# Fitting a nanobody to helices of grease and charge

How do you cover an oily surface that is bordered by charges? That is the problem posed by this site on a DUF6694 family lipoprotein from Proteus, whose helices display leucine, methionine and phenylalanine right beside lysines. A binder has to accommodate both chemistries with the same few loops.

The target, possibly one domain of the full protein: MKKFLTVAVLSLFLIGCGEAKFKASSTDEIKQSMQLMKEELPAEQFAQLQKAVLKAMFEVGSTKGSDQEKQQLFKDKLDGKTAKEIIEMAEKK

The starting nanobody: QVQLQESGGGLVQAGGSLRLSCAASAAISSFIGVGWYRQAPGKERAAAAAAFGDGTTIAADSVKGRFTISRDNAKNTVYLQMNSLKPEDTAVYYCAAIDLFGDDFPYWGQGTQVTVSS

Computed backbone of the complex, before any changes:
Amino acid sequence: MKKFLTVAVLSLFLIGCGEAKFKASSTDEIKQSMQLMKEELPAEQFAQLQKAVLKAMFEVGSTKGSDQEKQQLFKDKLDGKTAKEIIEMAEKK
Amino acid sequence: QVQLQESGGGLVQAGGSLRLSCAASAAISSFIGVGWYRQAPGKERAAAAAAFGDGTTIAADSVKGRFTISRDNAKNTVYLQMNSLKPEDTAVYYCAAIDLFGDDFPYWGQGTQVTVSS
Repeated sequence: MKKFLTVAVLSLFLIGCGEAKFKASSTDEIKQSMQLMKEELPAEQFAQLQKAVLKAMFEVGSTKGSDQEKQQLFKDKLDGKTAKEIIEMAEKK
Repeated sequence: QVQLQESGGGLVQAGGSLRLSCAASAAISSFIGVGWYRQAPGKERAAAAAAFGDGTTIAADSVKGRFTISRDNAKNTVYLQMNSLKPEDTAVYYCAAIDLFGDDFPYWGQGTQVTVSS
């Protein structure tokens, strides 16, 4: 008798073991990043993250430029950052 | 699908005041942010003011001290109090709501015209 392949289920749990990085290239990636970080963070820190992301959106939205230039600026601010880095960046100002 | 409906726009003389309202079809407490954007003739739409879920607010430098955003969660309504209006405040004003888990964000209203005459 062979062992069952429960490895695939364990592999799915291991996907969440690393420190998550924010992906800001599309609306779908932003949603996925927020969902993953919601599951990783205490509620208080997640609320700080939400505010930080929203503040970045507002700051970008108040700049001059096309929608594409604003999307790129938002990506430049957040893409590849951890939740702690994003929160810290928003509090710096 | 969330629907936002603005009202309260109109014609006002410089130095006057207006209060805009935005009625939401869903509970505004479910949004992490609500805000007002505006688009002047021939310009890109720009952020004017926003309120966060924790009750804090921010405003663009051009309207800081003159515009105040607020909300009434019981009425599912967001307000923009606009004081000391200037001709440069003439624009279509859009309500926006943000749910970073939603299908689309921001959700936009249809817009309300504000015209400030000199």

Nothing here has been made or tested in a lab, so all structures and binding effects are predictions. Numbering runs sequentially along each chain, with no antibody scheme. Mutations are always in the binder, and each mutant builds on the best design so far.

## 1. G33R, D54G, I98V and L100Q

The binder's Gly33 grazes the target's Leu54, and Asp54 forms a salt bridge with the target's Lys51. Ile98 and Leu100 together cover the target's Met34, Val53, Leu54 and Met57. Is this mutant a predicted improvement or a regression?

A large regression, with no reliable placement on the target. Removing a salt bridge and putting polar groups against oily residues could both hurt, but the mutations can't be judged separately.

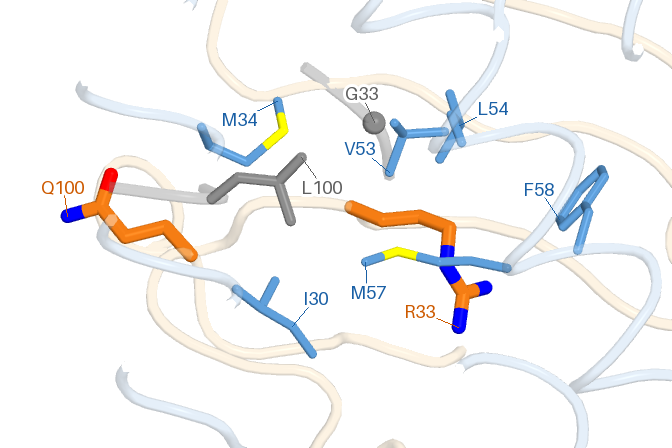
L100Q and G33R near the target's Met34, Val53, Leu54 and Met57, with old side chains gray, new ones orange and target residues blue. Each close-up shows one of several predicted models, with close polar atoms joined by dashes; a bond that most other predictions lack is treated as absent in the text.

## 2. I32Y, G33D, D54Y and I98T

The binder's Ile32, Gly33 and Ile98 all meet the target's Leu54, while Asp54 pairs with the target's Lys51. True or false: this mutant is predicted to bind less well than the starting design.

True, far less well. No convincing complex emerges. Again, added polarity near the target's leucine and a missing salt bridge are both plausible causes.

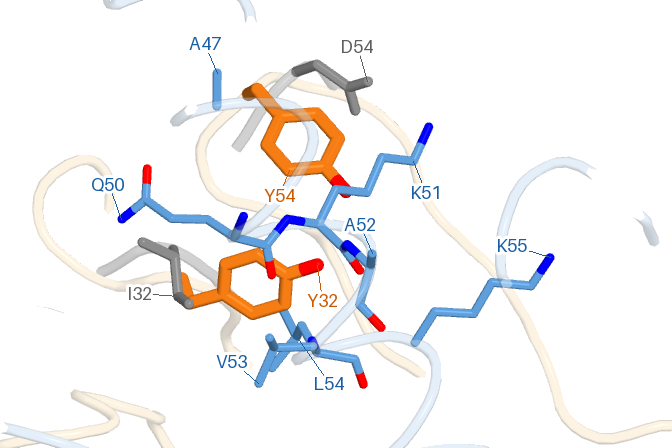
I32Y and D54Y, laid onto the earlier pose, near the target's Gln50, Lys51 and Leu54.

## 3. I32L and F101Y

In CDR1, Ile32 rests on the target's Gln50 and Leu54. In CDR3, Phe101 sits among the target's Met34, Gln35, Lys38 and Phe46. Any predicted binding penalty from these mutations?

Yes, a penalty. Leu32 keeps only the glutamine contact, and Tyr101 merely brushes its surroundings. Both changes are chemically modest, but either may spoil a close fit.

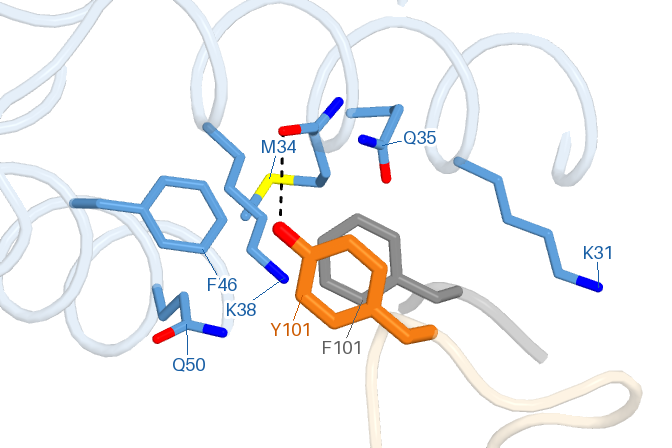
F101Y beside the target's Met34, Gln35, Lys38 and Phe46.

## 4. F52V

The CDR2 residue Phe52 lies across the target's Lys51, Leu54 and Lys55. Does F52V move predicted binding forward or back?

Back. Valine still touches the target's Lys51 and Leu54, but the binder loosens elsewhere, losing Asp103's backbone hydrogen bond to the target's Lys31. A lysine's stem is hydrocarbon, and a broad ring probably covers such stems better than valine can.

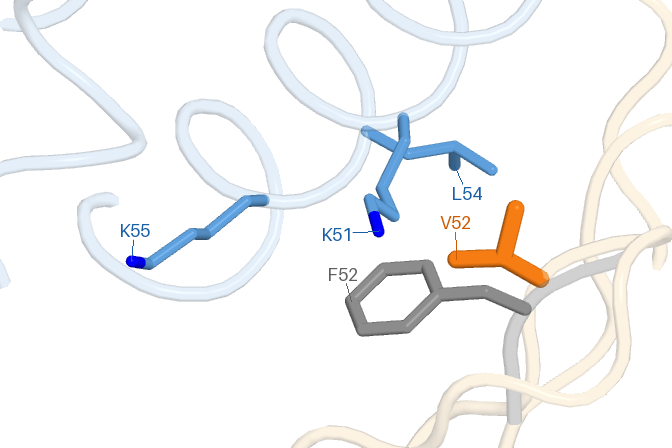
F52V against the target's Lys51, Leu54 and Lys55.

## 5. I58L

The binder's Ile58, also in CDR2, leans on the target's Phe58. True or false: I58L weakens predicted binding.

False; it strengthens it. Leucine keeps that contact and also reaches the target's Lys55, while the binder's Thr56 settles against the target's Lys51. Moving the branch one carbon outward seems to suit this surface. I58L is carried forward.

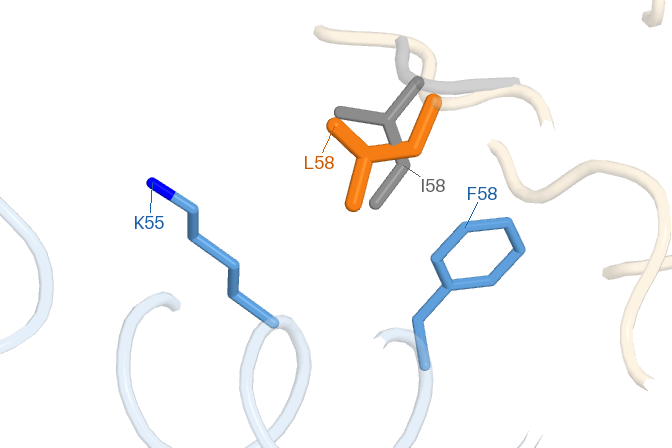
I58L next to the target's Lys55 and Phe58.

## 6. D54Y

The binder's Asp54 lies against the target's Lys51 and pairs with its charge. Does D54Y alone carry a predicted cost?

Yes, a heavy one, leaving no dependable docking arrangement. Tyrosine cannot form the salt bridge, and its bulk may also get in the way. This mutation could by itself account for mutant 2's result.

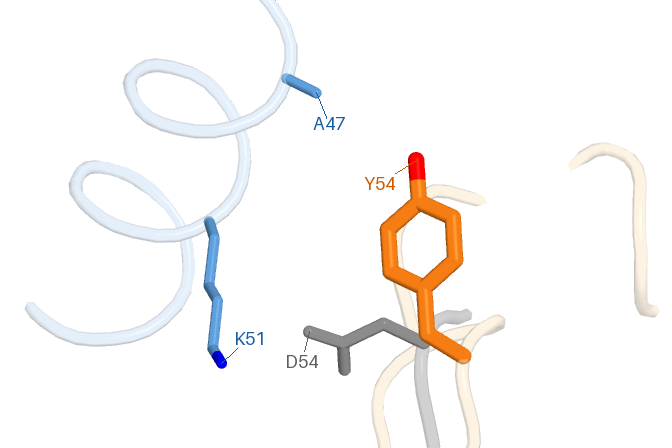
D54Y, laid onto the earlier pose, near the target's Ala47 and Lys51.

## 7. D103V and D104E

In the best design so far, CDR3's Asp103 only skims the target's Lys31, and Asp104 has no lasting contact. Should we expect tighter or weaker binding from this mutant?

Weaker. Val103 skims the same lysine, and Glu104 comes just within reach of the target's Thr27 and Lys31. Such faint contacts don't explain the decline.

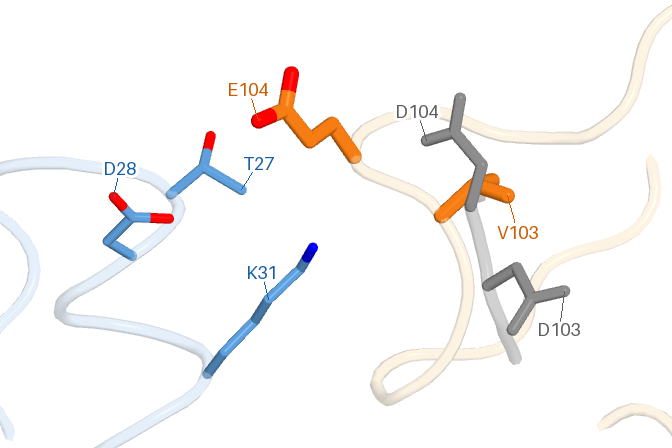
D103V and D104E near the target's Thr27, Asp28 and Lys31, with the old binder laid onto the new pose.

## 8. L58E and D104H

The binder's Leu58 touches the target's Lys55 and Phe58, while Asp104 has no regular partner. True or false: these mutations lower predicted affinity.

True. Glu58 gains a salt bridge to the target's Lys55 and stays against the phenylalanine, while His104 finds no partner. An exposed ion pair may not repay the cost of placing a carboxylate by an oily ring, though the histidine could also contribute.

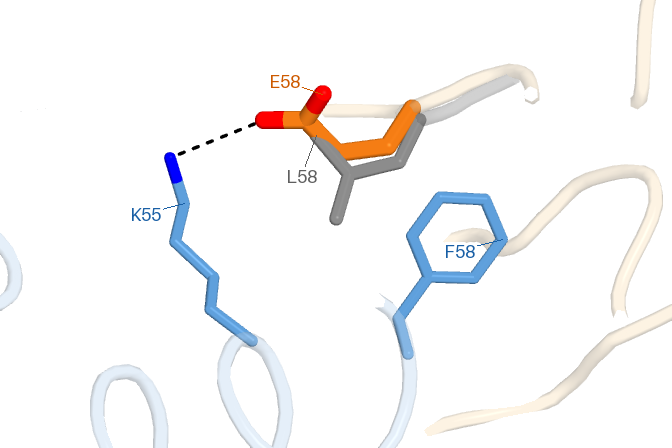
L58E beside the target's Lys55 and Phe58.

## 9. F52Y and F101L

The binder's Phe52 spans the target's Lys51, Leu54 and Lys55, and Phe101 meets the target's Met34, Gln35, Lys38 and Phe46. Is there a predicted price for changing both?

None; there is a bonus. Tyr52 gives up the target's Lys55 and Leu101 gives up its Gln35, but the binder's Leu100 now also reaches the target's Gln50 and Leu54. A smaller residue at 101 may let its neighbor settle in, although this pair alone can't assign credit. Both mutations stay.

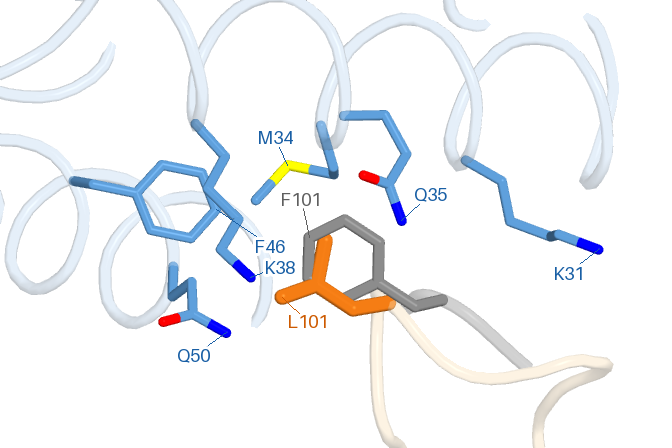
F101L among the target's Met34, Gln35, Lys38 and Phe46.

## 10. L100F

CDR3's Leu100 now nestles among the target's Met34, Gln50, Val53, Leu54 and Met57. Is L100F an improvement or a regression in modelled binding?

Neither; it performs on par. Phenylalanine touches the same residues, suggesting room for either hydrophobic shape. Hydrogen bonds appear elsewhere while some CDR2 contacts fade. Leucine stays.

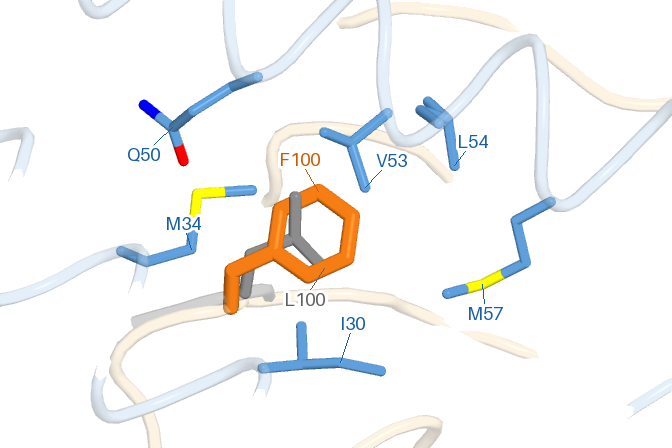
L100F surrounded by the target's Met34, Gln50, Val53, Leu54 and Met57.

## 11. Y52Q, D54Q, L100Y and D104N

The binder's Tyr52 and Asp54 both engage the target's Lys51, Leu100 occupies the patch around the target's Val53, and Asp104 is free. True or false: this mutant falls short of the best design so far in predicted binding.

True, by a long way. The binder shifts: Gln52 makes only glancing contact, Gln54 loses the lysine, and Tyr100 ends up at the target's Thr27. The framework's Ala47 also loses its backbone hydrogen bond to the target's Gly61. Disturbing several anchors together probably unseats the nanobody.

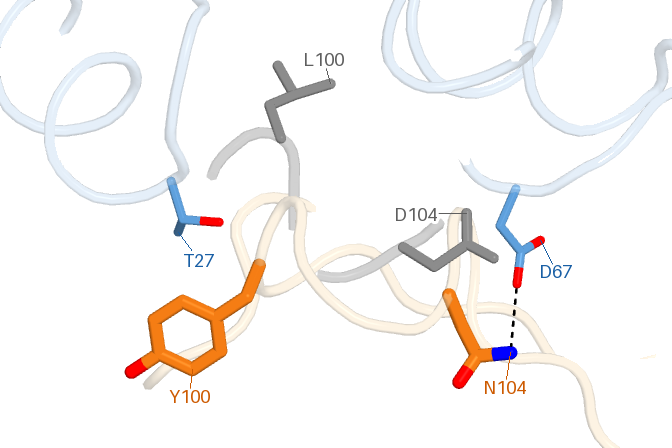
L100Y and D104N with the target's Thr27 and Asp67, and the old binder laid onto the new pose.

## 12. L101F

The binder's Leu101 contacts the target's Met34, Lys38 and Phe46. Any predicted penalty for restoring phenylalanine while keeping Tyr52?

Yes. The ring regains the target's Gln35, but the binder's Leu100 loses the target's Gln50 and Leu54. This isolates a benefit of leucine at 101 and supports the idea that a ring there hinders its neighbor.

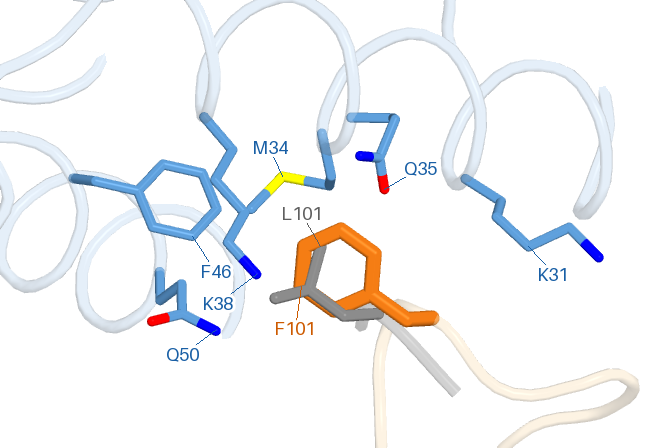
L101F near the target's Met34, Gln35, Lys38 and Phe46.

## 13. D54N, I98K, L100R and L101G

The binder's Asp54 pairs with the target's Lys51, while Ile98, Leu100 and Leu101 cover the stretch from the target's Met57 to its Phe46. Do these mutations help or harm predicted binding?

They harm it severely, and no trustworthy complex forms. Positive charges replace oily side chains on a lysine-rich target, glycine covers little, and asparagine lacks the negative charge. Any of these could contribute.

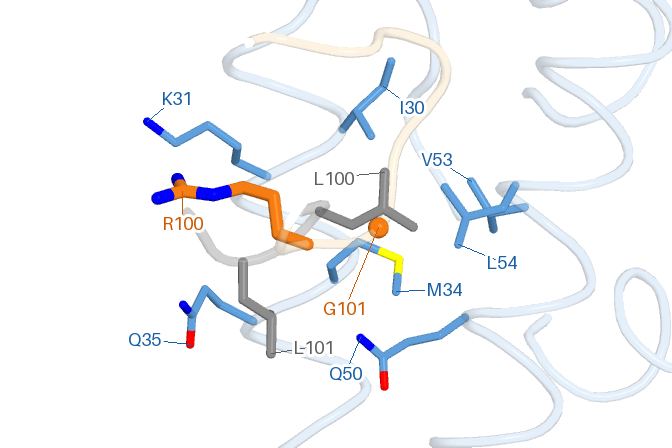
L100R and L101G, laid onto the earlier pose, near the target's Lys31, Met34, Val53 and Leu54.

## 14. Y52F and I98Y

The binder's Tyr52 rests on the target's Lys51 and Leu54, and Ile98 on the target's Leu54 and Met57. True or false: this pair reduces predicted affinity.

True. Yet Phe52 regains the target's Lys55 and Tyr98 keeps isoleucine's partners. The contacts offer no explanation, and either mutation could be responsible.

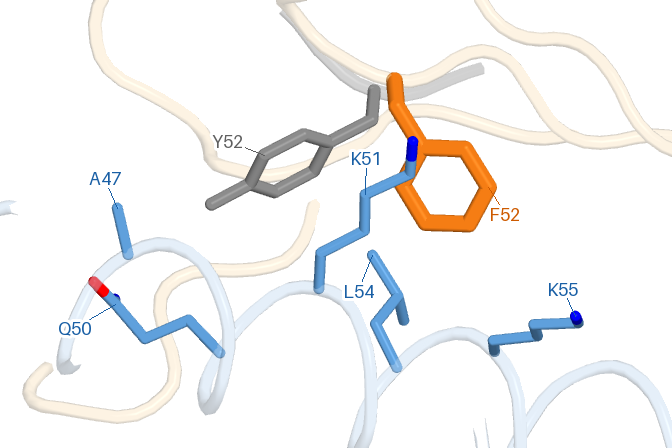
Y52F alongside the target's Lys51, Leu54 and Lys55.

## 15. I32V and F105I

The binder's Ile32 now has no consistent contact, while Phe105 lies on the target's Thr27, Ile30, Lys31 and Met57. Does trimming both cost anything in predicted binding?

No, and it earns nothing either. Val32 touches the target's Gln50, and Ile105 lets go of the target's Lys31, which forms a salt bridge with the binder's Asp103. Lost contacts at the binder's Leu100 and Leu101 may offset those gains. The pair is set aside.

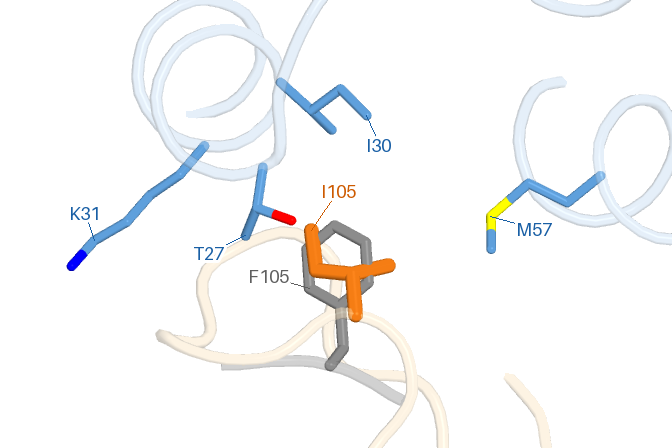
F105I against the target's Thr27, Ile30, Lys31 and Met57.

## 16. I32V, L100F, F105I and P106M

The binder's Leu100 and Phe105 flank the target's Met57, while Ile32 and Pro106 make no sustained contact. Is this combination a predicted improvement or a regression?

An improvement. Val32 reaches the target's Gln50 and Leu54, Phe100 keeps leucine's partners, and Met106 takes over from position 105 against the target's Met57. Tyr52 also hydrogen bonds to the backbone of the target's Lys51, though other CDR2 contacts loosen.

The first three mutations were neutral in mutants 10 and 15, which points toward P106M. It is never tried alone, however, so the gain may need the combination. All four are kept.

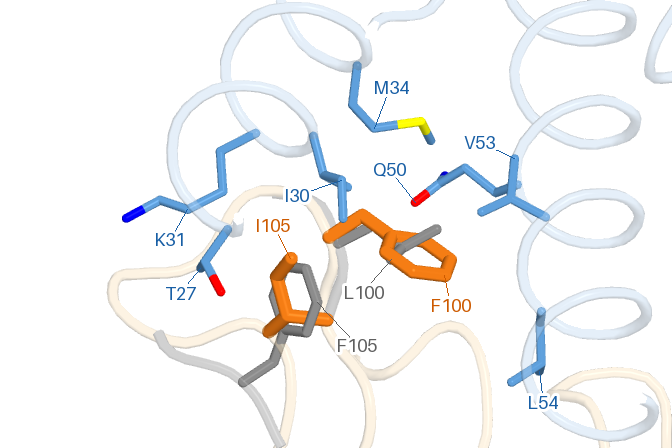
L100F and F105I near the target's Thr27, Ile30, Lys31, Met34, Val53 and Leu54.

## 17. D103N

The binder's Asp103 hydrogen bonds through its backbone to the target's Lys31. True or false: D103N leaves predicted binding weaker.

False; it is about the same. Asparagine keeps the bond, as befits a backbone interaction, so the charge seems dispensable here. Aspartate is retained.

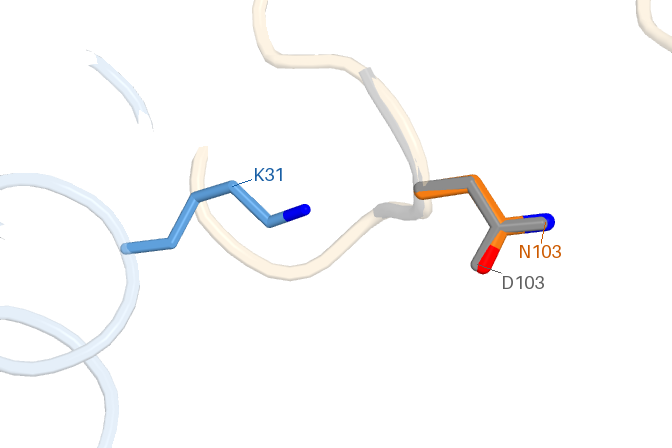
D103N beside the target's Lys31.

## 18. I98V

At the base of CDR3, Ile98 touches the target's Leu54. Any predicted penalty from I98V?

None, and no bonus either. Valine touches the target's Leu54 and Met57, so a slightly smaller branched side chain appears sufficient. The design keeps isoleucine.

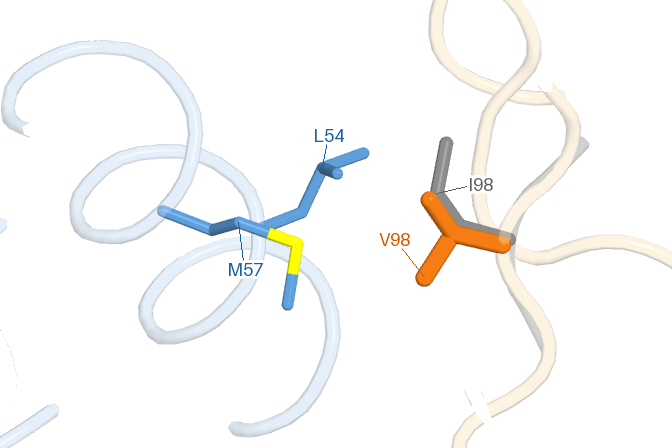
I98V next to the target's Leu54 and Met57.

## 19. V32I and L101F

The binder's Val32 meets the target's Gln50 and Leu54, and Leu101 meets the target's Met34, Lys38 and Phe46. Does restoring both original residues raise or lower predicted affinity?

It lowers it. Ile32 keeps valine's partners, Phe101 adds the target's Gln35, and new hydrogen bonds appear elsewhere, so the contacts don't explain the loss. It agrees with mutant 12's preference for leucine, though V32I may share the responsibility.

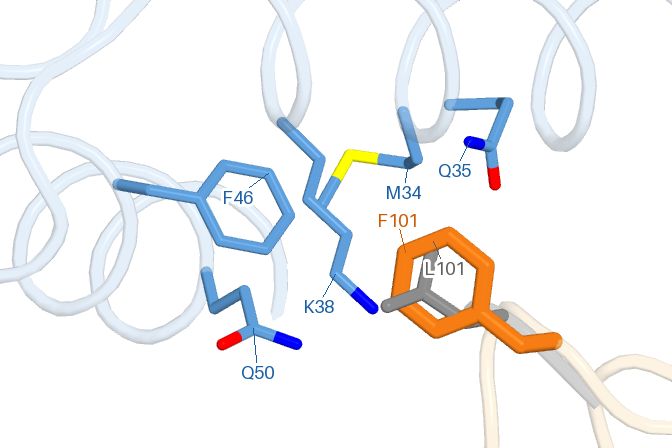
L101F amid the target's Met34, Gln35, Lys38 and Phe46.

## What this target wants

The best design overall is mutant 16, carrying I32V, F52Y, I58L, L100F, F101L, F105I and P106M. It is predicted to bind far better than the starting nanobody, with a confidently modelled interface.

Its sequence: QVQLQESGGGLVQAGGSLRLSCAASAAISSFVGVGWYRQAPGKERAAAAAAYGDGTTLAADSVKGRFTISRDNAKNTVYLQMNSLKPEDTAVYYCAAIDFLGDDIMYWGQGTQVTVSS

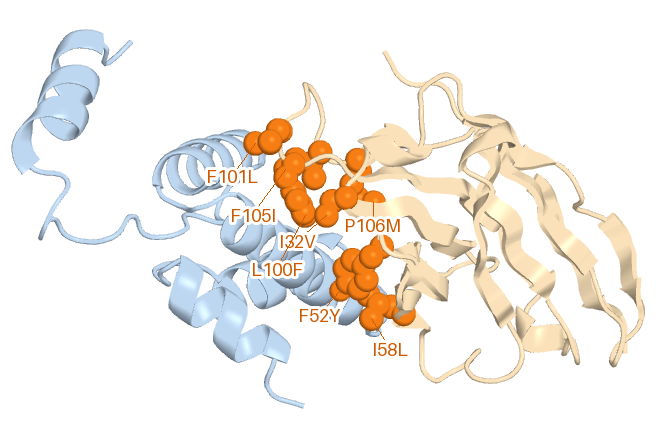
The whole final complex, with the target pale blue, the binder pale orange and side chains that differ from the start as orange spheres.

The predictions favor a hydrophobic CDR3 over the target's Met34, Val53, Leu54 and Met57. That means isoleucine or valine at binder position 98, leucine or phenylalanine at 100, and leucine in preference to a ring at 101. Ile105 and Met106 extend that surface in the best design, with Val32 contributing from CDR1. Position 103 bonds through its backbone and accepts aspartate or asparagine.

In CDR2, they favor an aromatic ring at 52, aspartate at 54 to pair with the target's Lys51, and leucine at 58 against the target's Phe58. The framework, never mutated here, adds backbone hydrogen bonds from Ala47 and Arg45 to the target's Gly61 and Lys70.

The predictions discourage shrinking position 52 to valine and replacing Asp54, whose loss accompanies every severe drop. They also argue against polar or charged side chains on the oily patches, although that evidence comes from combined mutations. On this target, an extra contact or salt bridge is no guarantee of better predicted binding.